Researcher: How does an antibody hold a surface where acidic side chains, which are costly to take out of water, lie among small hydrophobic patches and exposed backbone? That is the problem at this site on large ribosomal subunit protein uL10 from Flavobacterium psychrophilum.

The target sequence is: MTREEKSIAIGDLTEKLAGTNILYVADISGLNAETTSNLRRACFKAGIKLEVVKNTLLVKAMEASDKDFGDLPLTLKGNTSIFFADVANGPAKIIKDFRKKSDKPLLKGAFINDEIYIGDNLLDSLVNLKSRDEVIGEIIGLLQSPAKRVIAALLNNAESKGEVAE

The starting antibody Fv is: VH: EVQLVESGGGLVQPGGSLRLSCAASGFKFRNAQMNWVRQAPGKGLEWVGQIRTKSYGYTTHYAESVKGRFTISRDDSKNSLYLQMNSLKTEDTAVYYCARSNPYHPRFFYWGQGTTVTVSS VL: DIVMTQTPLSLSVTPGQPASISCKSSQSLLDEFGRNLLNWVLQKPGQSPQRLIYEASKRFSGVPDRFSGSGSGTDFTLKISRVEAEDVGVYYCMQYLTLLTFGQGTKLEIK

This is the structural model for those sequences.
């Protein structure tokens, strides 16, 4: 890979990292072509973008990011694939399904709403994790009543005050 | 805005004990590997020790000069880092800083304000 | 332990002139991703340390472009293209490949 190609790849990864609050890193190596195709199809149906990446490029993209990935880069050894998701437990459910019949995908870690999860032993916990969207959906449901606009205004004001109060 | 504010410094006699605290804000403290660094009067910076995150078992490492006498701990629910100093010696007199480091996220390297510990008779 | 050696330990510079500080490590600071895990830190008189350079050559946000870092492996250099009065203080190199280790410091003074 040329220096120009590396720079473009790092830029693309950096943009993807900036645009997501939910990502998982895992090892999907050793899956046969049929299983890999099924994994990609399951991810597509779930709105999850699955990408194989070079660890050196991903580490550089994480370094360039404004997001705080904590100790997650320490897990980037061997073969790495990224799951970019909109639902916190989405990739965990898919990984667990495929693990019923295979030793892979092997979870390395996850970044979920600024929280870092490290290790395959957390897979079951991540499957049960309530997503930010699920919490927001519960709030939206409450907003079908006359009290909804007050709750939404308080939430928006708290976020705005947090940003402005700095 | 990231803030690291140390407290608990003071005057203590040799052989005494003191507990330092560091209050963190402006970042996810539970994701951060944290350090204590000290600077004796008129001297350079000296690393004291490090504590890792929960994901790495809160393991600690210490400089040889403080091993067995100092203990680093943290409370992630309070965004707080601690340094318990026992069997203090006059050479432990220094300004003590807390600092965040991460070899894979060097942009998230932060220093605290410092708290002064004086060990004298 | 990785030993960090700075030269010179003291430097007196006429305002507007360049300054150069060397830092040598006892082992390579390259990680498995080809990054040099070395920072430069400035401590101004009466202040806590402040960050200048990470990864040997990258400036932290807000650091003037007159500061530049270079080097790889075991040999590193911090350069100030035009020293200003606000640049006085003690400069430390710091490795973060294995725990943290500091150089002895280089005191920069205005002549």
């Amino acid at each position: 890979m040329t220096r120009e190609e590396k720079s473009i790849a790092i830029g693309d990864l950096t943009e993807k990292l900036a645009g997501t609050n939910i990502l998982y890193v895992a090892d999907i190596s050793g899956l046969n072509a049929e299983t890999t195709s099924n994994l990609r199809r399951a991810c597509f149906k779930a709105g999850i973008k699955l990408e194989v990446v070079k660890n050196t490029l991903l580490v550089k993209a994480m370094e360039a990011s404004d997001k705080d990935f904590g100790d997650l880069p320490l897990t980037l050894k061997g073969n790495t694939s990224i799951f970019f998701a909109d639902v916190a437990n989405g990739p965990a459910k898919i990984i667990k399904d495929f693990r019923k019949k295979s030793d892979k995908p092997l979870l390395k870690g996850a970044f979920i709403n600024d929280e870092i999860y490290i290790g395959d032993n957390l897979l079951d916990s991540l499957v049960n994790l309530k997503s930010r969207d699920e919490v927001i959906g519960e709030i939206i449901g409450l907003l079908q009543s006359p009290a909804k606009r007050v709750i939404a205004a308080l939430l928006n004001n708290a976020e705005s005050k947090g940003e402005v109060a700095e | 805005e990231v803030q690291l504010v140390e407290s608990g410094g003071g005057l203590v006699q040799p052989g005494g004990s003191l507990r330092l605290s560091c209050a963190a804000s402006g970042f996810k403290f539970r994701n951060a590997q944290m350090n204590w660094v000290r600077q004796a009067p008129g001297k350079g910076l000296e690393w004291v020790g490090q504590i890792r995150t929960k994901s790495y078992g809160y393991t600690t490492h210490y400089a040889e000069s403080v091993k067995g006498r100092f203990t680093i701990s943290r409370d992630d629910s309070k965004n707080s880092l601690y340094l318990q100093m026992n069997s203090l010696k006059t050479e432990d007199t220094a300004v003590y800083y807390c600092a965040r480091s991460n070899p894979y996220h060097p942009r998230f390297f932060y220093w605290g304000q410092g708290t002064t510990v004086t060990v004298s008779s | 332990d990785i030993v960090m050696t700075q030269t010179p330990l003291s430097l007196s510079v006429t305002p507007g002139q360049p300054a150069s500080i060397s830092c040598k490590s006892s082992q390579s600071l390259l990680d498995e991703f080809g990054r040099n895990l070395l920072n430069w830190v400035l401590q101004k008189p009466g202040q806590s340390p402040q960050r200048l350079i990470y990864e040997a050559s990258k400036r932290f946000s807000g650091v003037p472009d007159r500061f530049s870092g270079s080097g790889s492996g075991t040999d590193f250099t911090l350069k100030i293209s035009r020293v200003e009065a606000e640049d006085v203080g003690v400069y430390y190199c710091m490795q973060y490949l294995t725990l943290l280790t500091f150089g002895q410091g280089t005191k920069l003074e205005i002549k």

Modeller: The heavy chain loops cover an acidic stretch from target Glu63 to Asp71 and reach a strand around target Glu115, while the light chain meets a helix carrying target Val59. Numbering is sequential along each chain, with no antibody scheme. Every structure and outcome here is computed from a predicted interface, and none is measured. Each mutant is compared with the template, the best design so far.

Researcher: I'm curious whether heavy Arg30Ser leaves the target bound more firmly than the starting design does.

Modeller: Yes, more firmly in the prediction, so this mutant becomes the template. The arginine in CDR-H1 forms a salt bridge with target Glu115, which serine only grazes. Heavy Tyr56 also loses contact with target Ile118. These losses don't explain the gain, but they suggest that this salt bridge is dispensable.

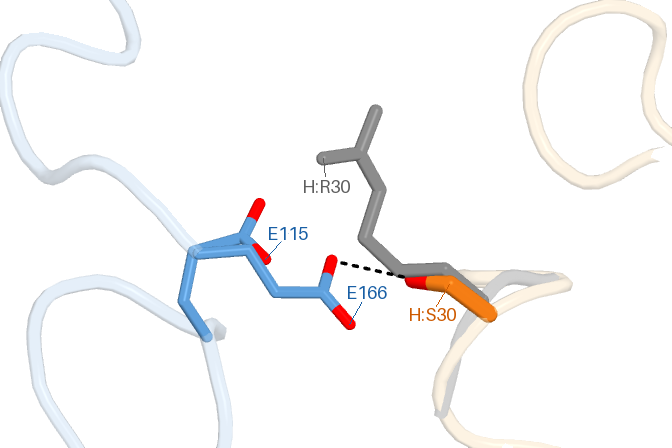
Heavy Arg30Ser is shown with target Glu115 and Glu166, with the old side chain gray, the new one orange and the target residues blue. The close-ups each come from a single predicted structure, whose polar contacts are dashed; the text goes by what most predictions agree on, which may be fewer bonds.

Researcher: True or false: with heavy Ser55Ile, the antibody no longer binds as well as the template.

Modeller: True, it is predicted to bind far less well, and the template stays. The serine in CDR-H2 rests against target Ile118, whereas the mutant cannot be placed reliably on the target. A hydrophobic neighbour might seem to suit isoleucine, but there may be no room for a larger, branched side chain.

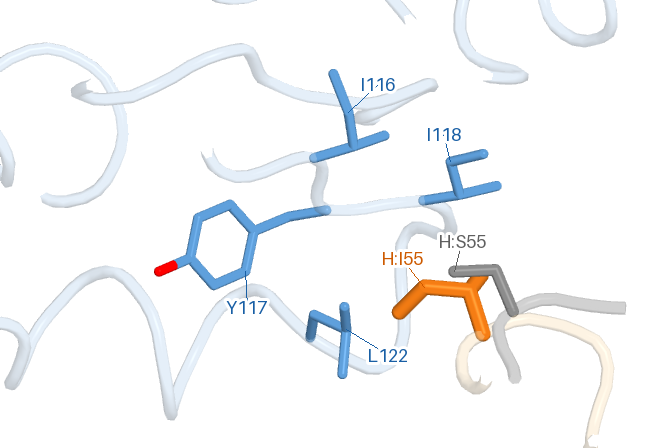
Heavy Ser55Ile is shown with target Ile116, Tyr117, Ile118 and Leu122.

Researcher: Would light Phe33Asn+Glu55Lys disrupt binding?

Modeller: No, predicted binding looks about the same, and the pair is not carried forward. In CDR-L1, asparagine keeps the phenylalanine's contacts with target Thr56 and Val59 but loses target Asn55. In CDR-L2, lysine replaces a like charge near target Glu63 with a salt bridge, while light Lys58 loses its own bridge to that residue. Heavy Tyr56 regains target Ile118, and heavy His105 gains a hydrogen bond to the backbone of target Phe69. Gains and losses may cancel, though neither mutation is isolated.

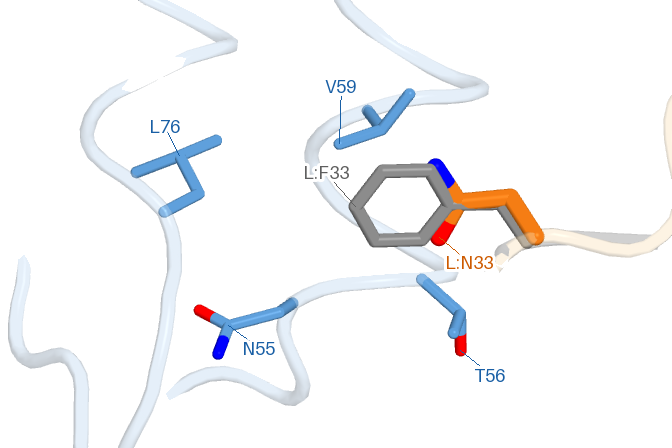
Light Phe33Asn is shown with target Asn55, Thr56, Val59 and Leu76.

Researcher: I'm thinking about heavy Lys28Thr. Is it worth it?

Modeller: Not for binding, since little change is expected, and the template keeps lysine. This CDR-H1 residue gives up a salt bridge with target Glu115, and threonine only brushes target Asp68, Asp114 and Glu115. Heavy Ser30 picks up a hydrogen bond to target Glu115 and heavy Tyr56 meets target Ile118, which may compensate.

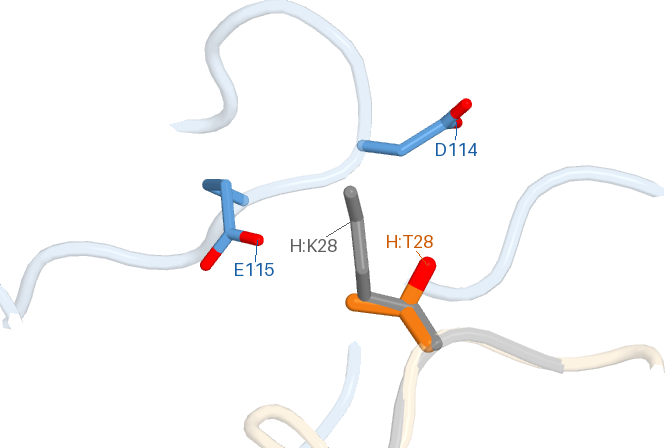
Heavy Lys28Thr is shown with target Asp114 and Glu115, with the old binder laid onto the new pose.

Researcher: If the template acquires heavy Thr53Arg + light Phe33Tyr, which way does binding move?

Modeller: Sharply downward, the prediction says, so both are left behind. In the template, heavy Thr53 in CDR-H2 hydrogen-bonds to target Asp71, and light Phe33 lies against target Asn55, Thr56 and Val59. The mutant has no trustworthy arrangement on the target. Either the long arginine or the added hydroxyl could crowd the interface, and the blame cannot be assigned.

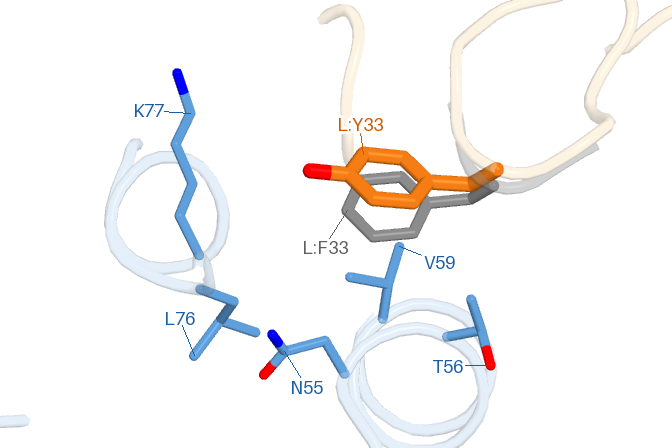
Light Phe33Tyr is shown on the earlier design's pose with target Asn55, Thr56, Val59, Leu76 and Lys77.

Researcher: Does light Phe33Gln leave the target held more firmly than the template does?

Modeller: No, less firmly as modelled, so phenylalanine stays. Glutamine still touches target Thr56 but loses target Asn55 and Val59. A flexible polar side chain probably covers this face of the helix less well than a broad ring.

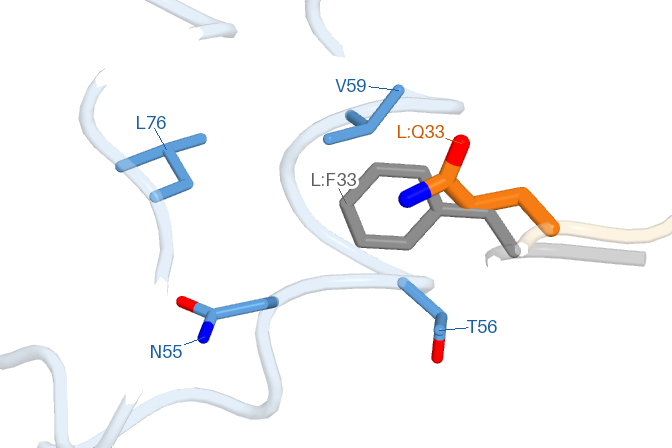
Light Phe33Gln is shown with target Asn55, Thr56, Val59 and Leu76.

Researcher: True or false: heavy Ser30Lys makes the antibody bind less well than the template.

Modeller: False; it is predicted to bind about as well, and serine remains. Lysine restores a salt bridge to target Glu115, which serine scarcely reaches. Neither arginine nor lysine beats serine here, perhaps because the attraction is offset by the cost of ordering a long side chain and displacing water.

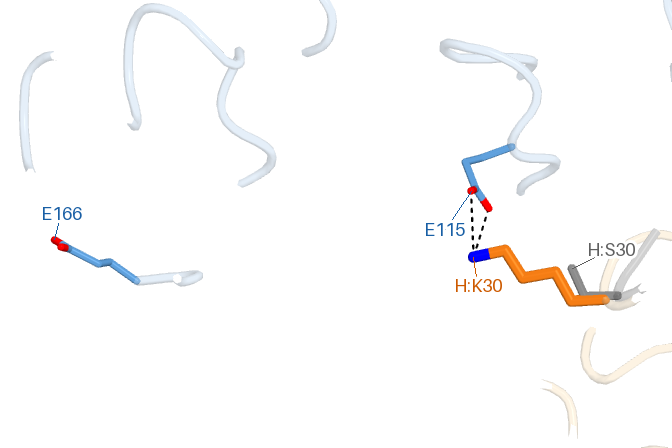
Heavy Ser30Lys is shown with target Glu115 and Glu166.

Researcher: Would heavy Phe108Ile disrupt binding?

Modeller: Yes, predicted binding is severely disrupted, and the template is unchanged. This CDR-H3 ring lies against target Lys67 and Asp68, and with isoleucine the complex becomes too uncertain to read. Even charged residues offer carbon surfaces for packing, and a flat ring may fit these in a way that a shorter, branched side chain cannot.

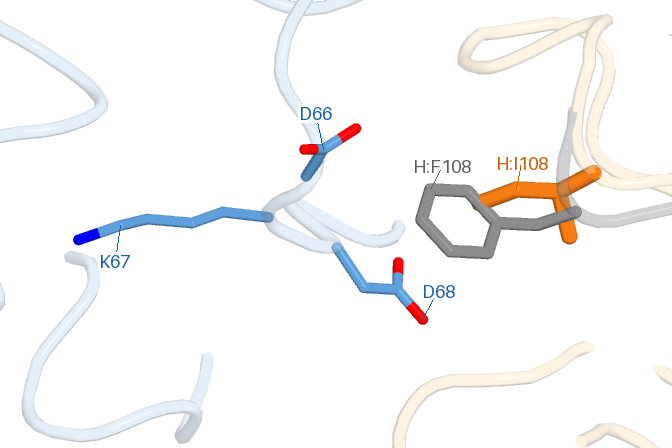
Heavy Phe108Ile is shown with target Asp66, Lys67 and Asp68.

Researcher: Is heavy Tyr56Leu+Tyr104Phe worth making?

Modeller: Probably, yes. A large gain in binding is predicted, and this becomes the template. Heavy Leu56 in CDR-H2 keeps the contacts with target Asp71 and Leu74, and heavy Phe104 in CDR-H3 keeps those with target Pro73 and Leu74. Elsewhere, heavy Gln33 gains a hydrogen bond to target Asp71, heavy His105 bonds to the backbone of target Phe69, and light Glu32 forms a salt bridge with target Lys77. Both mutations remove a hydroxyl near a hydrophobic patch, which may let the loops settle better, but the credit belongs to the pair.

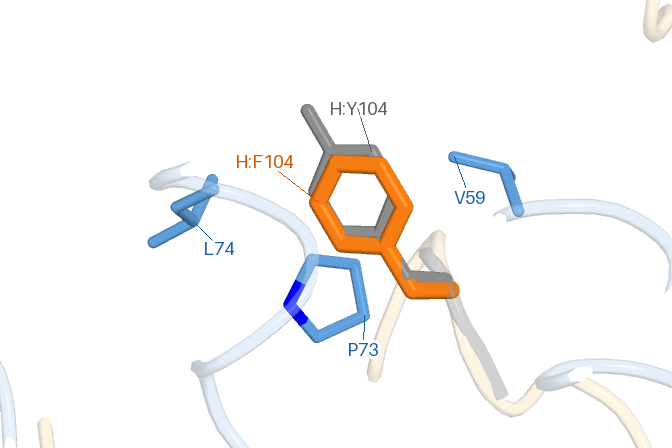
Heavy Tyr104Phe is shown with target Val59, Pro73 and Leu74.

Researcher: Suppose this template acquires light Phe33Leu. Where does binding go?

Modeller: Downward, according to the prediction, so the mutation is dropped. Leucine holds target Thr56 and Val59 but misses target Asn55, and light Glu32 loses its bridge to target Lys77. Hydrophobic character alone seems insufficient, so the ring's reach may matter.

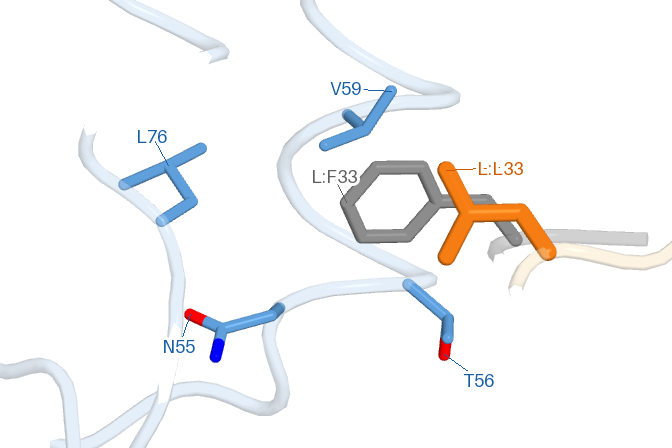
Light Phe33Leu is shown with target Asn55, Thr56, Val59 and Leu76.

Researcher: I wonder whether heavy His105Asp gives a firmer hold than the template has.

Modeller: No, a far weaker one is predicted, and histidine stays. This CDR-H3 residue nestles against target Phe69 and Gly70 and hydrogen-bonds to their backbone. With aspartate, no dependable binding position emerges. A likely reason is that it removes the ring and a possible hydrogen bond donor while bringing negative charge to an acidic loop.

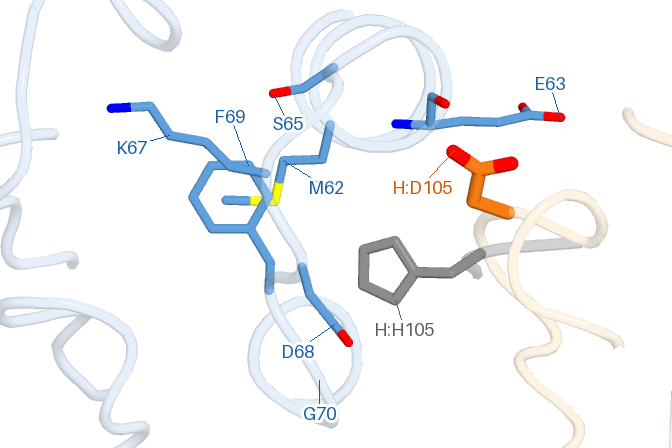
Heavy His105Asp is shown on the earlier design's pose with target residues including Glu63, Asp68, Phe69 and Gly70.

Researcher: True or false: with light Arg35Trp, binding falls short of the template's.

Modeller: True, computed binding is weaker, so arginine is kept. In CDR-L1 it forms a salt bridge with target Glu63. Tryptophan instead leans on target Val59, Lys60 and Glu63, while light Phe33 loses target Asn55. The added packing apparently fails to repay the lost charge pairing and the disturbed neighbour.

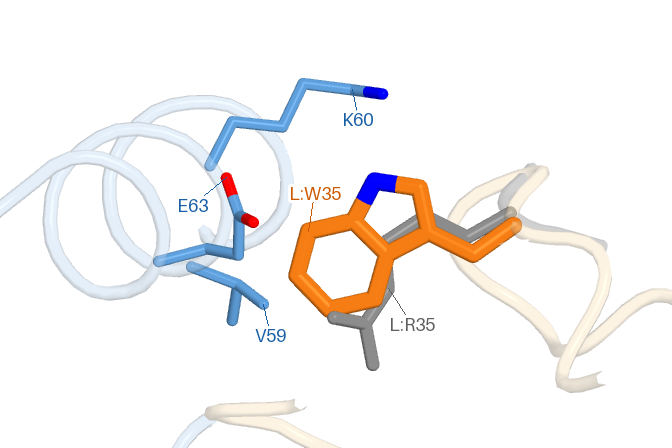
Light Arg35Trp is shown with target Val59, Lys60 and Glu63.

Researcher: Would heavy Asn31Leu disrupt binding?

Modeller: No, modelled binding looks essentially undisturbed, and the template stays. The asparagine in CDR-H1 touches target Asp68 and hydrogen-bonds to the backbone of target Asp68 and Asp114. Leucine loses those bonds but sits against target Asp68 and Ile116, and heavy Asn102 loses its bond to the backbone of target Gly70. Hydrophobic contact may roughly replace the polar ones.

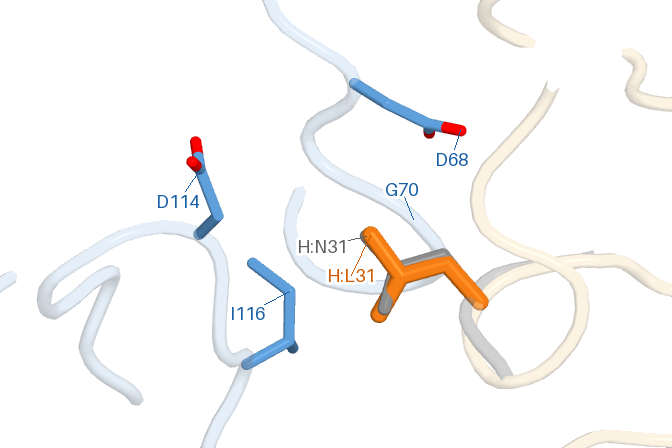
Heavy Asn31Leu is shown with target Asp68, Gly70, Asp114 and Ile116.

Researcher: What about heavy Gln33Arg? Is it worth it?

Modeller: Probably, yes. Stronger binding is predicted, and the mutation is carried forward. In CDR-H1, glutamine's hydrogen bond to target Asp71 gives way to packing and a salt bridge. Heavy Asn102 shifts its hydrogen bond from the backbone of target Gly70 to target Asp71, while heavy Thr53 loses its bond to that aspartate. A positive charge plausibly suits this carboxylate better than a neutral amide does.

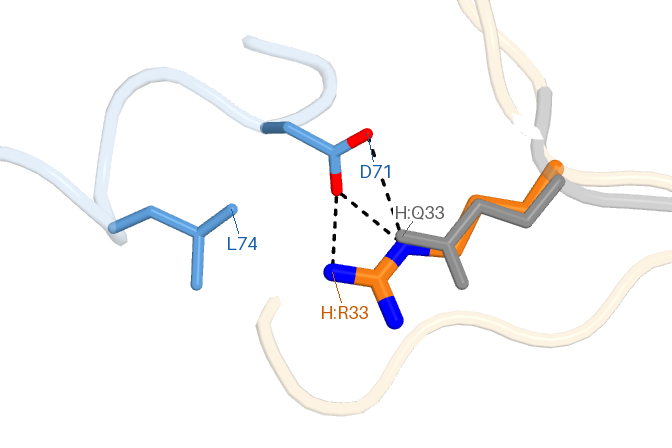
Heavy Gln33Arg is shown with target Asp71 and Leu74.

Researcher: Which design comes out best overall?

Modeller: It is the one with heavy Arg30Ser+Gln33Arg+Tyr56Leu+Tyr104Phe and an unchanged light chain. It is predicted to bind far better than the starting design, and its interface is modelled with confidence.

Its sequence is: VH: EVQLVESGGGLVQPGGSLRLSCAASGFKFSNARMNWVRQAPGKGLEWVGQIRTKSLGYTTHYAESVKGRFTISRDDSKNSLYLQMNSLKTEDTAVYYCARSNPFHPRFFYWGQGTTVTVSS VL: DIVMTQTPLSLSVTPGQPASISCKSSQSLLDEFGRNLLNWVLQKPGQSPQRLIYEASKRFSGVPDRFSGSGSGTDFTLKISRVEAEDVGVYYCMQYLTLLTFGQGTKLEIK

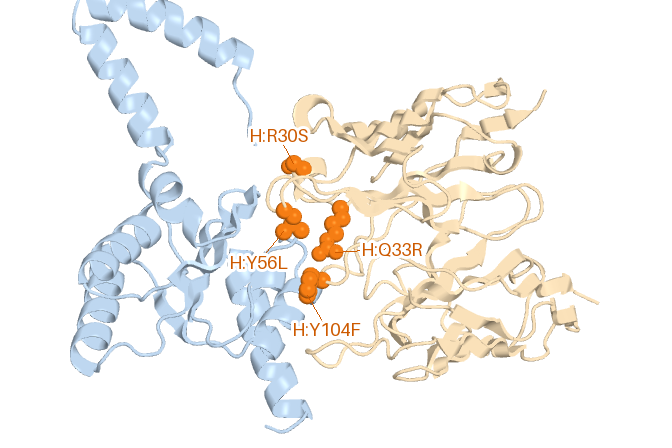
The whole final complex is shown with the target pale blue, the binder pale orange and the side chains that differ from the start as orange spheres.

Researcher: So what does this target want from a binder?

Modeller: The predictions favor positive side chains along the acidic stretch. Heavy Arg33 pairs with target Asp71, heavy Arg100 with target Asp68, heavy Arg107 with target Asp66, and light Arg35 and Lys58 with target Glu63. Of these, only heavy 33 and light 35 are probed by mutation. Salt bridges to target Glu115 appear optional, and heavy 31 accepts asparagine or leucine.

Around target Pro73 and Leu74, the predictions favor nonpolar heavy Leu56 and Phe104, taken together. They also favor keeping phenylalanine at heavy 108 and light 33, histidine at heavy 105 against the target backbone, and a small serine at heavy 55. They argue against branched bulk at heavy 55, negative charge at heavy 105, aliphatic replacements for the rings at heavy 108 and light 33, and trading the charge of light Arg35 for aromatic packing.